# Editing an antibody Fv against a ferredoxin

The binder covers a loop-rich surface of a ferredoxin from the FCB group. Small residues and exposed backbone lie beside a phenylalanine, a lysine and several aspartates, with short helices and strands at the borders.

Target: MVVSGLTVQIDRSKCAGFKDCLGIAPGILDLGDDGIVRVIETEGVDREAFLEACSVCPVDVFVVLDEKGRQLIPR

Starting Fv: VH: QVQLQQSGAELVKPGASVKLSCKASGYTFTHSYMYWVKQRPGQGLEWIGEIDAGNDKTNFNEKFKSKATLTVDKSSSTAYMQLSSLTSEDSAVYYCTRLSYSSYWGQGTLVTVSA VL: DIQMTQSPASLSVSVGETVTITCRASENINNLLAWYQQKQGKSPQLLVYAASILADGVPSRFSGSGSGTQYSLKINSLQSEDFGSYYCQHYYGYTVTFGGGTKLEIK

Modelled complex:
Amino acid sequence: MVVSGLTVQIDRSKCAGFKDCLGIAPGILDLGDDGIVRVIETEGVDREAFLEACSVCPVDVFVVLDEKGRQLIPR
Amino acid sequence: QVQLQQSGAELVKPGASVKLSCKASGYTFTHSYMYWVKQRPGQGLEWIGEIDAGNDKTNFNEKFKSKATLTVDKSSSTAYMQLSSLTSEDSAVYYCTRLSYSSYWGQGTLVTVSA
Amino acid sequence: DIQMTQSPASLSVSVGETVTITCRASENINNLLAWYQQKQGKSPQLLVYAASILADGVPSRFSGSGSGTQYSLKINSLQSEDFGSYYCQHYYGYTVTFGGGTKLEIK
């Protein structure tokens, strides 16, 4: 999927449902009905906040690439 | 390494208030929630509520909404819980914690409410 | 609120035995369940999250299982350091509830 020009791959099967990433990017990430992280906003997103939120996941739920295909998350 | 250091034991009278502290180190304080948990002597664990250290947003167990107030001081990386209108039912150990993939709990603060 | 019913409330067992502790949630919690160990006078320690995933440093004699509303913690070949209290805890959505706990004592 694409979030403000970033290519985002989400492996929801790795998410254990903890809320640490949600606090960093409120309004961009939230819990779905299954209690697992999902993206709720893809346009007009603060890219720095989004990247920071994705980076705190210790189980690599998020893979984020820039517009040139370089991997930004995980580092 | 992550550490949560809680304030010392409190002996207080019924009807008073008490403010407990939890100083965090070893991680970015504003990027996480701080959770508070109650444990009465010989009894189980009870979730009180949580605060987002970055934006001060709180969620509470309904049982504790009128009992506990959660705040943070970002400059000192310290979370606070104030308990009001104390009764003997509030006598307990209170923990601060990060509920996540890793186990980070404070050492607990004993509050004793005694006439 | 989702209730967590934990059983048994206590067990008296010997070193080397295998123990199973159970938790029932009043609603589906989609495997968003953790298990904690608490030794007397100490803070709780995470054993299992997401129903079945061992936390770092937890011995492989511990295992979690279950789905939906029914969950279990199994301890194979109990060691002397395993005695203490155990709690399940759901973290489904924006609320957290602990089970009533299980006291595991030496026989």

Numbering is sequential along each chain, not by an antibody scheme. Binder residues carry VH or VL, and all others belong to the target. Structures and binding changes alike come from computation, with nothing measured at the bench.

At the outset, VH faces target K19 and D20 and reaches I24, E52, P58 and V59. VL lies along D30 to G35, and both chains meet A16 and F18. Each mutant is built on and compared with the current lead, initially this design.

## VH S100V + Y101F

This mutant is predicted to bind worse. In CDR-H3, VH S100 hydrogen-bonds to D20, while VH Y101 bonds to the A16 backbone and rests against A16, F18, P58 and V59. Both edits remove a hydroxyl, but the mutant has no reliable pose to show which matters.

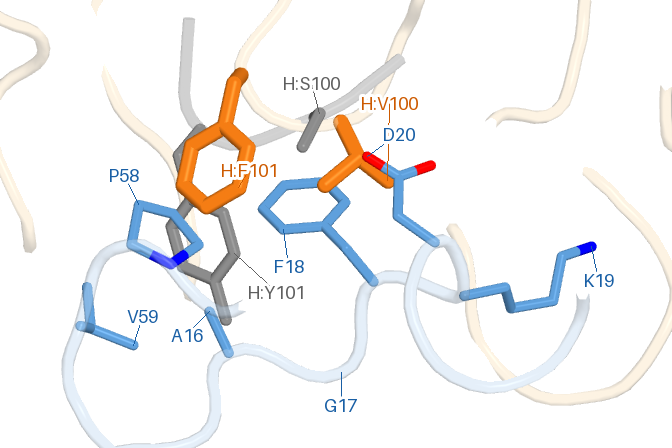
VH S100V + Y101F laid onto the earlier pose near F18 and D20, with old side chains gray, new ones orange and target residues blue. These views use one predicted model apiece and draw its polar contacts as dashes; the text follows the consensus of the predictions, so the two can differ.

## VH R98N + S100L

Predicted affinity is lower with this pair. Asparagine lacks the charge behind VH R98's salt bridge to D20, and leucine lacks VH S100's hydroxyl. Leaving that aspartate unpartnered may be costly, though the model cannot place this binder with confidence.

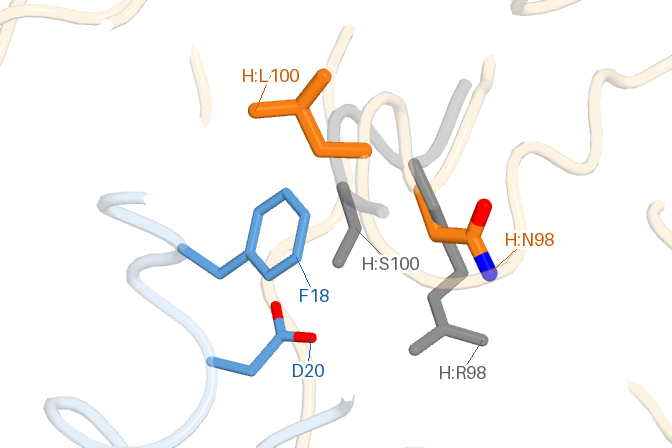
VH R98N + S100L beside target F18 and D20.

## VH H31Y + Y101F

These edits come out behind in the prediction. VH H31, in CDR-H1, originally touches I24 and E52 and hydrogen-bonds to the latter. No dependable pose emerges, so the effect of its larger ring cannot be separated from that of VH Y101F.

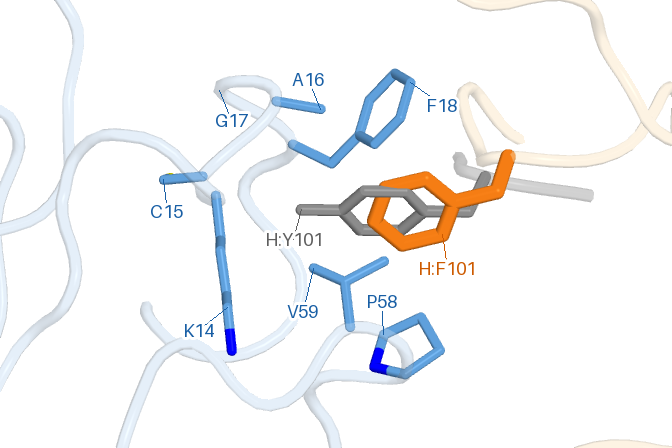
VH Y101F near target A16, F18, P58 and V59.

## VL Y92L

With VL Y92L, predicted binding is stronger, and the mutant becomes the current lead. The CDR-L3 tyrosine bonds to the D33 backbone and packs against D34 and G35, whereas leucine only grazes them. VH R98 also loses its salt bridge to D20. These contact losses do not explain the gain.

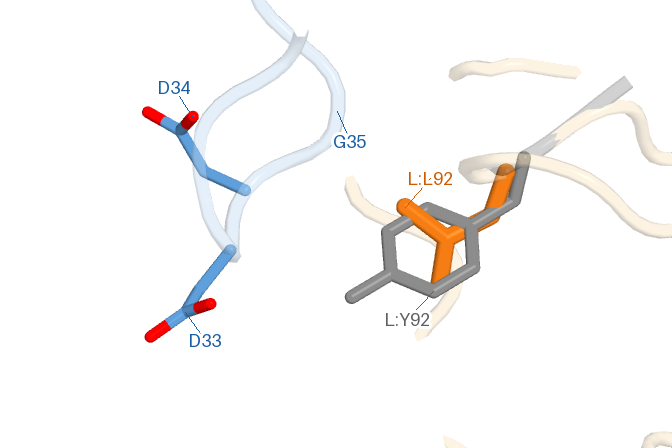
VL Y92L beside target D33, D34 and G35.

## VH L99Y

This mutant is much less likely to bind, by the model. VH L99 only brushes F18, and with tyrosine there the pose becomes uncertain. The larger residue may disturb CDR-H3, whose next residues contact the target directly.

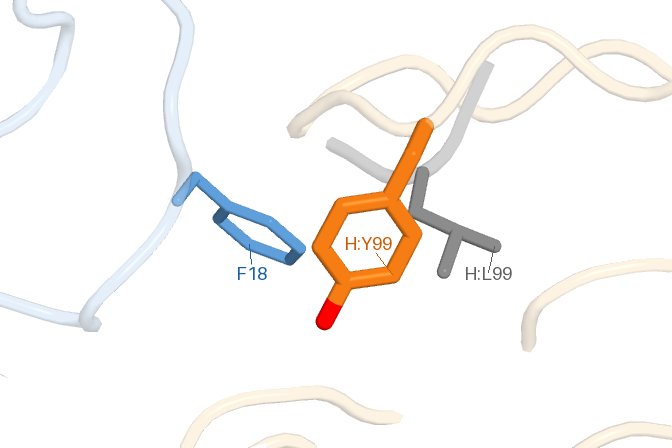
VH L99Y beside target F18.

## VH D52L

Predicted affinity is much higher with VH D52L, which is carried forward. The CDR-H2 aspartate makes no lasting target contact, but leucine settles against G23 and P26. Glycine and proline offer a surface that probably suits a hydrocarbon better than a charge. The gain comes even though VH Y101 loses its bond to the A16 backbone.

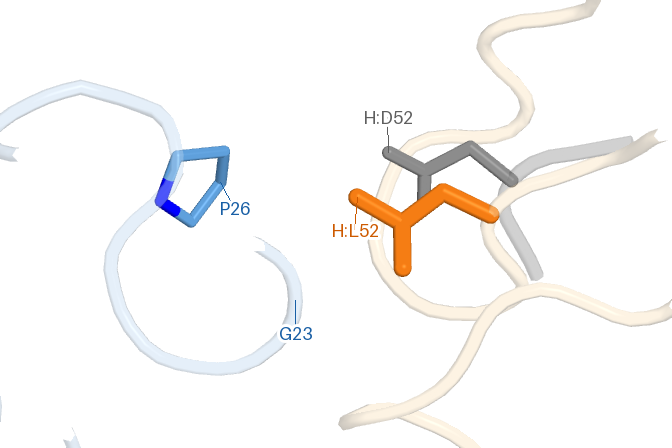
VH D52L beside target G23 and P26.

## VH Y33W

Tryptophan at this CDR-H1 position is predicted to bind worse. Both the old and new rings lie against K19, so the added bulk brings no new partner. The contacts leave the decline unexplained.

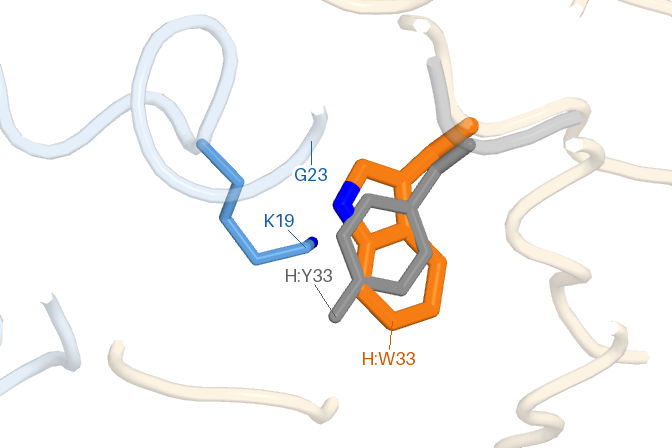
VH Y33W beside target K19 and G23.

## VH S100V + VL G93D

Together these edits fall far behind in the prediction. Valine cannot keep VH S100's hydrogen bond to D20. VL G93 lightly touches K19, L31 and G35, and aspartate there adds charge near an already acidic stretch. Either could hurt, and there is no trustworthy pose to decide between them.

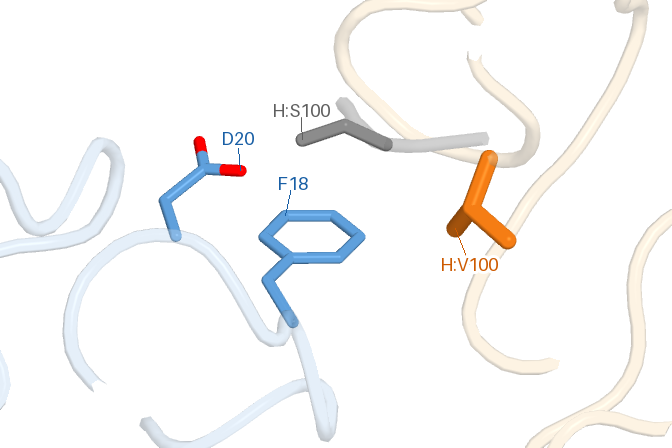
VH S100V beside target F18 and D20.

## VH Y101K

Predicted binding is much weaker with lysine. In the current lead, VH Y101 spans A16, F18, D20, P58 and V59, but lysine keeps only V59. VH R98 regains its salt bridge and VH H31 adds contacts, while VH L52 leaves P26, VH S100 releases D20 and VL Y91 loses F18. A flexible, charged chain seems a poor substitute for a broad ring on this largely nonpolar patch.

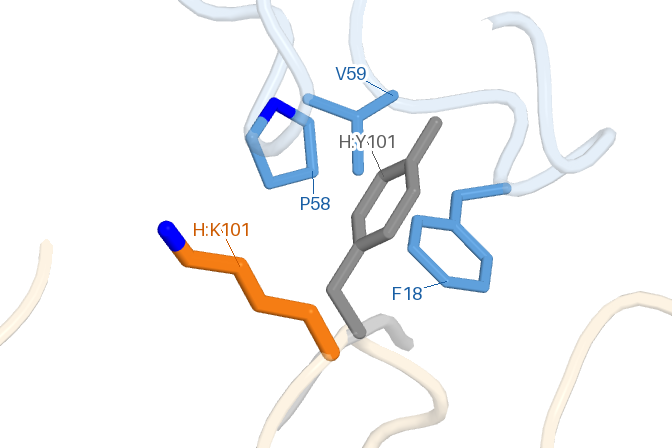
VH Y101K near target F18, P58 and V59, with the old binder laid onto the new pose.

## VL Y91N

The model rates this mutant far less likely to bind. VL Y91, in CDR-L3, bonds to the A16 backbone and covers G17 and F18. Asparagine bonds to the backbone of both A16 and G17, and VH Y101 recovers its own A16 bond. However, the ring's packing disappears, as does framework VL Y49's contact with A16. Extra hydrogen bonds apparently cannot replace aromatic coverage here.

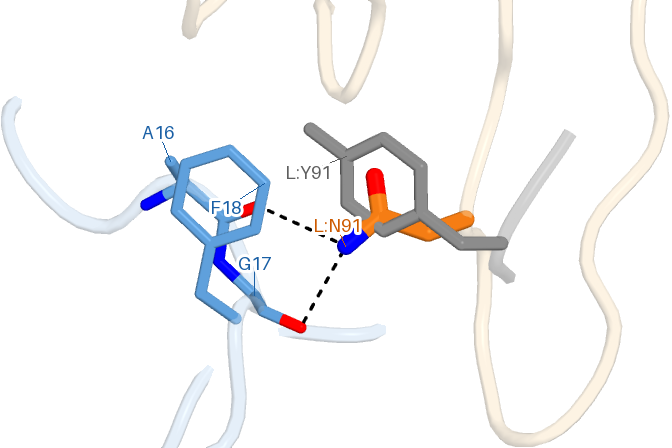
VL Y91N beside target A16, G17 and F18.

## VL Y94S

Serine here lowers predicted affinity. VL Y94 lies against K19 and L31 and hydrogen-bonds to D30. Serine keeps a hydroxyl but is probably too short to reach, and it holds no steady contact. A bond from VH Y35 to K19, present in the current lead, also goes.

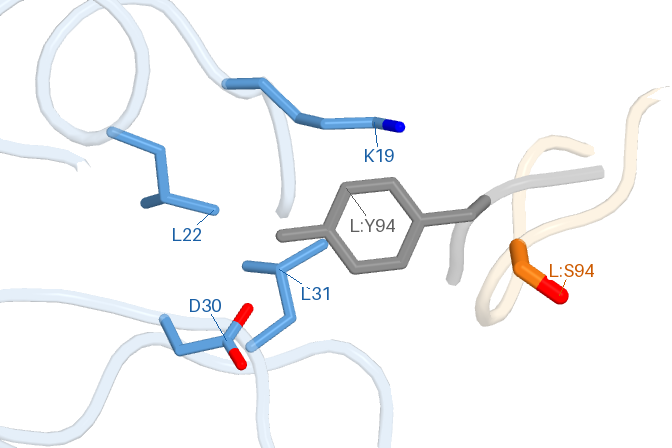
VL Y94S near target K19, D30 and L31.

## VH N55W + VL G93H

This pair is predicted to bind worse. Tryptophan in CDR-H2 packs against P26, which asparagine only skims, and histidine trades glycine's light contacts for packing on D33. Added contact does not account for the result. Strain from either ring is possible, but neither edit is tested alone.

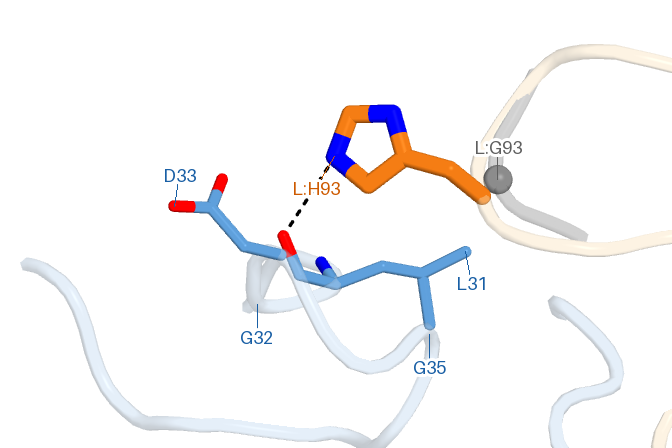
VL G93H near target L31, D33 and G35.

## VL Y94K

Predicted binding weakens with VL Y94K. Lysine forms a salt bridge to D30, and VL L92 now packs on D34. Yet the tyrosine's packing against K19 and L31 is lost, along with the VH Y35 bond to K19. Taken with the serine mutant, this suggests that the ring matters beyond supplying a partner for D30.

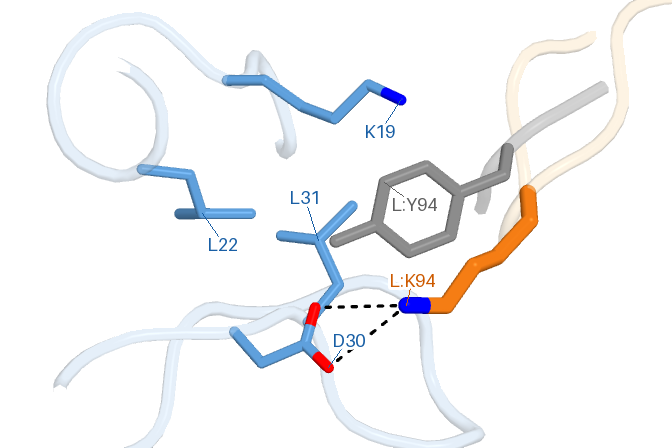
VL Y94K near target K19, D30 and L31.

## VH Y101Q

Glutamine comes out far behind in the prediction. Of the tyrosine's partners, it retains only P58. As with lysine, VH R98 pairs with D20 again while VH S100 releases it and VH L52 leaves P26. VH Y35 also loses K19. Since a neutral chain fares badly too, the missing ring is a likelier cause than charge alone.

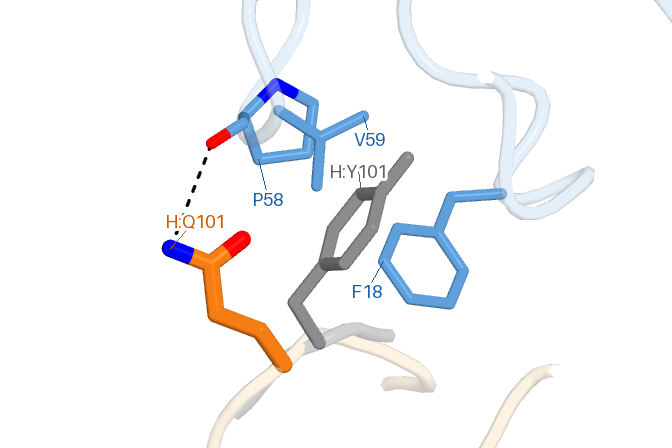
VH Y101Q near target F18, P58 and V59, with the old binder laid onto the new pose.

## VH L99R + Y101V

Predicted affinity is much lower for this combination. Arginine reaches F18, D20 and P58 and forms a salt bridge with D20, but valine touches only F18. The contacts of VH L52 with P26, VH S100 with D20 and VL Y91 with F18 disappear. This resembles the lysine mutant at VH 101, although arginine may share the blame.

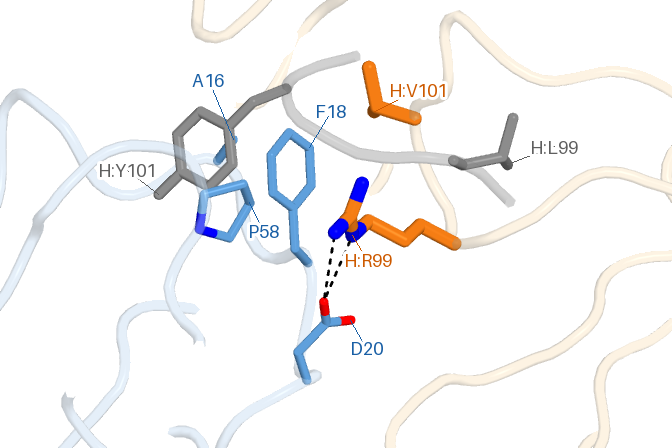
VH L99R + Y101V near target A16, F18, D20 and P58, with the old binder laid onto the new pose.

## VL L32I + T95S

This mutant is predicted to bind better and becomes the current lead. In CDR-L1, leucine's packing on G35 gives way to isoleucine's faint contacts with A16, G17 and D34 to I36. Neither residue at VL 95 steadily touches the target, and VL Y94 loses L31. The contacts offer no clear reason for the gain, and neither edit can be credited alone.

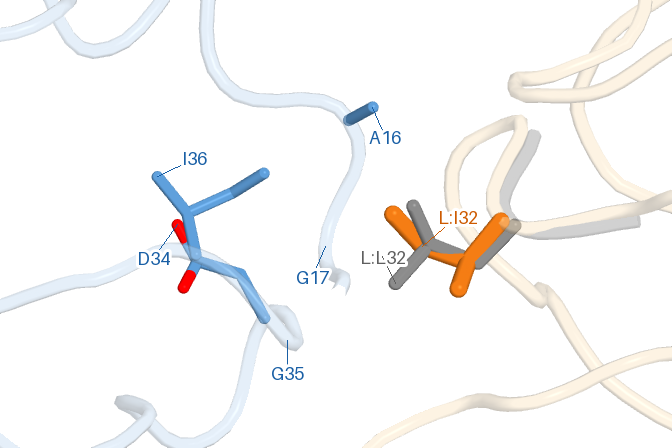
VL L32I near target A16, G17, D34, G35 and I36.

## The final design

The best design overall carries VH D52L and VL L32I + Y92L + T95S. It is predicted to bind far better than the start, with moderate confidence in the modelled interface.

Final Fv: VH: QVQLQQSGAELVKPGASVKLSCKASGYTFTHSYMYWVKQRPGQGLEWIGEILAGNDKTNFNEKFKSKATLTVDKSSSTAYMQLSSLTSEDSAVYYCTRLSYSSYWGQGTLVTVSA VL: DIQMTQSPASLSVSVGETVTITCRASENINNILAWYQQKQGKSPQLLVYAASILADGVPSRFSGSGSGTQYSLKINSLQSEDFGSYYCQHYLGYSVTFGGGTKLEIK

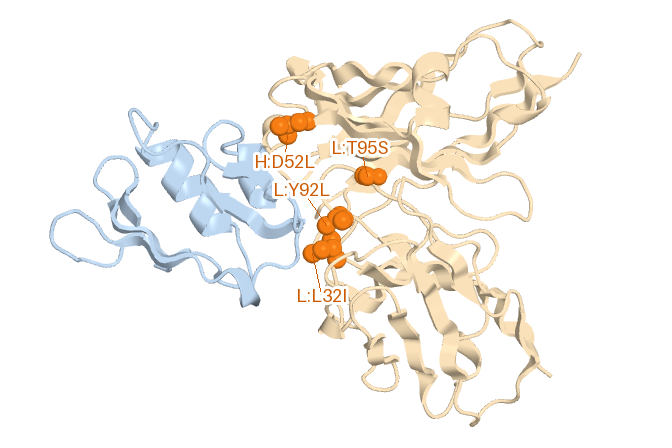
The final complex, with the target pale blue, the binder pale orange and side chains that differ from the start as orange spheres.

## What this target wants

The predictions favor aromatic coverage around target F18: VH Y101 extending to P58 and V59, and VL Y91 over G17, with VL Y49 and A50 alongside at A16. They also favor a nonpolar side chain at VH 52 against G23 and P26, the clearest gain from a single edit.

Target K19 is held by tyrosines VH Y33, VH Y35 and VL Y94 and by a salt bridge from VH E50. Hydroxyls at VL Y94 and VH S100 serve D30 and D20, respectively, although VH S100 is only ever changed alongside another residue. At the edges, VH H31 touches I24, VL N30 bonds to the D34 backbone, and leucine is preferred to tyrosine at VL 92.

The predictions argue against enlarging VH Y33 or VH L99, and against trading the rings at VH 101, VL 91 or VL 94 for polar side chains, even when a new hydrogen bond or salt bridge results.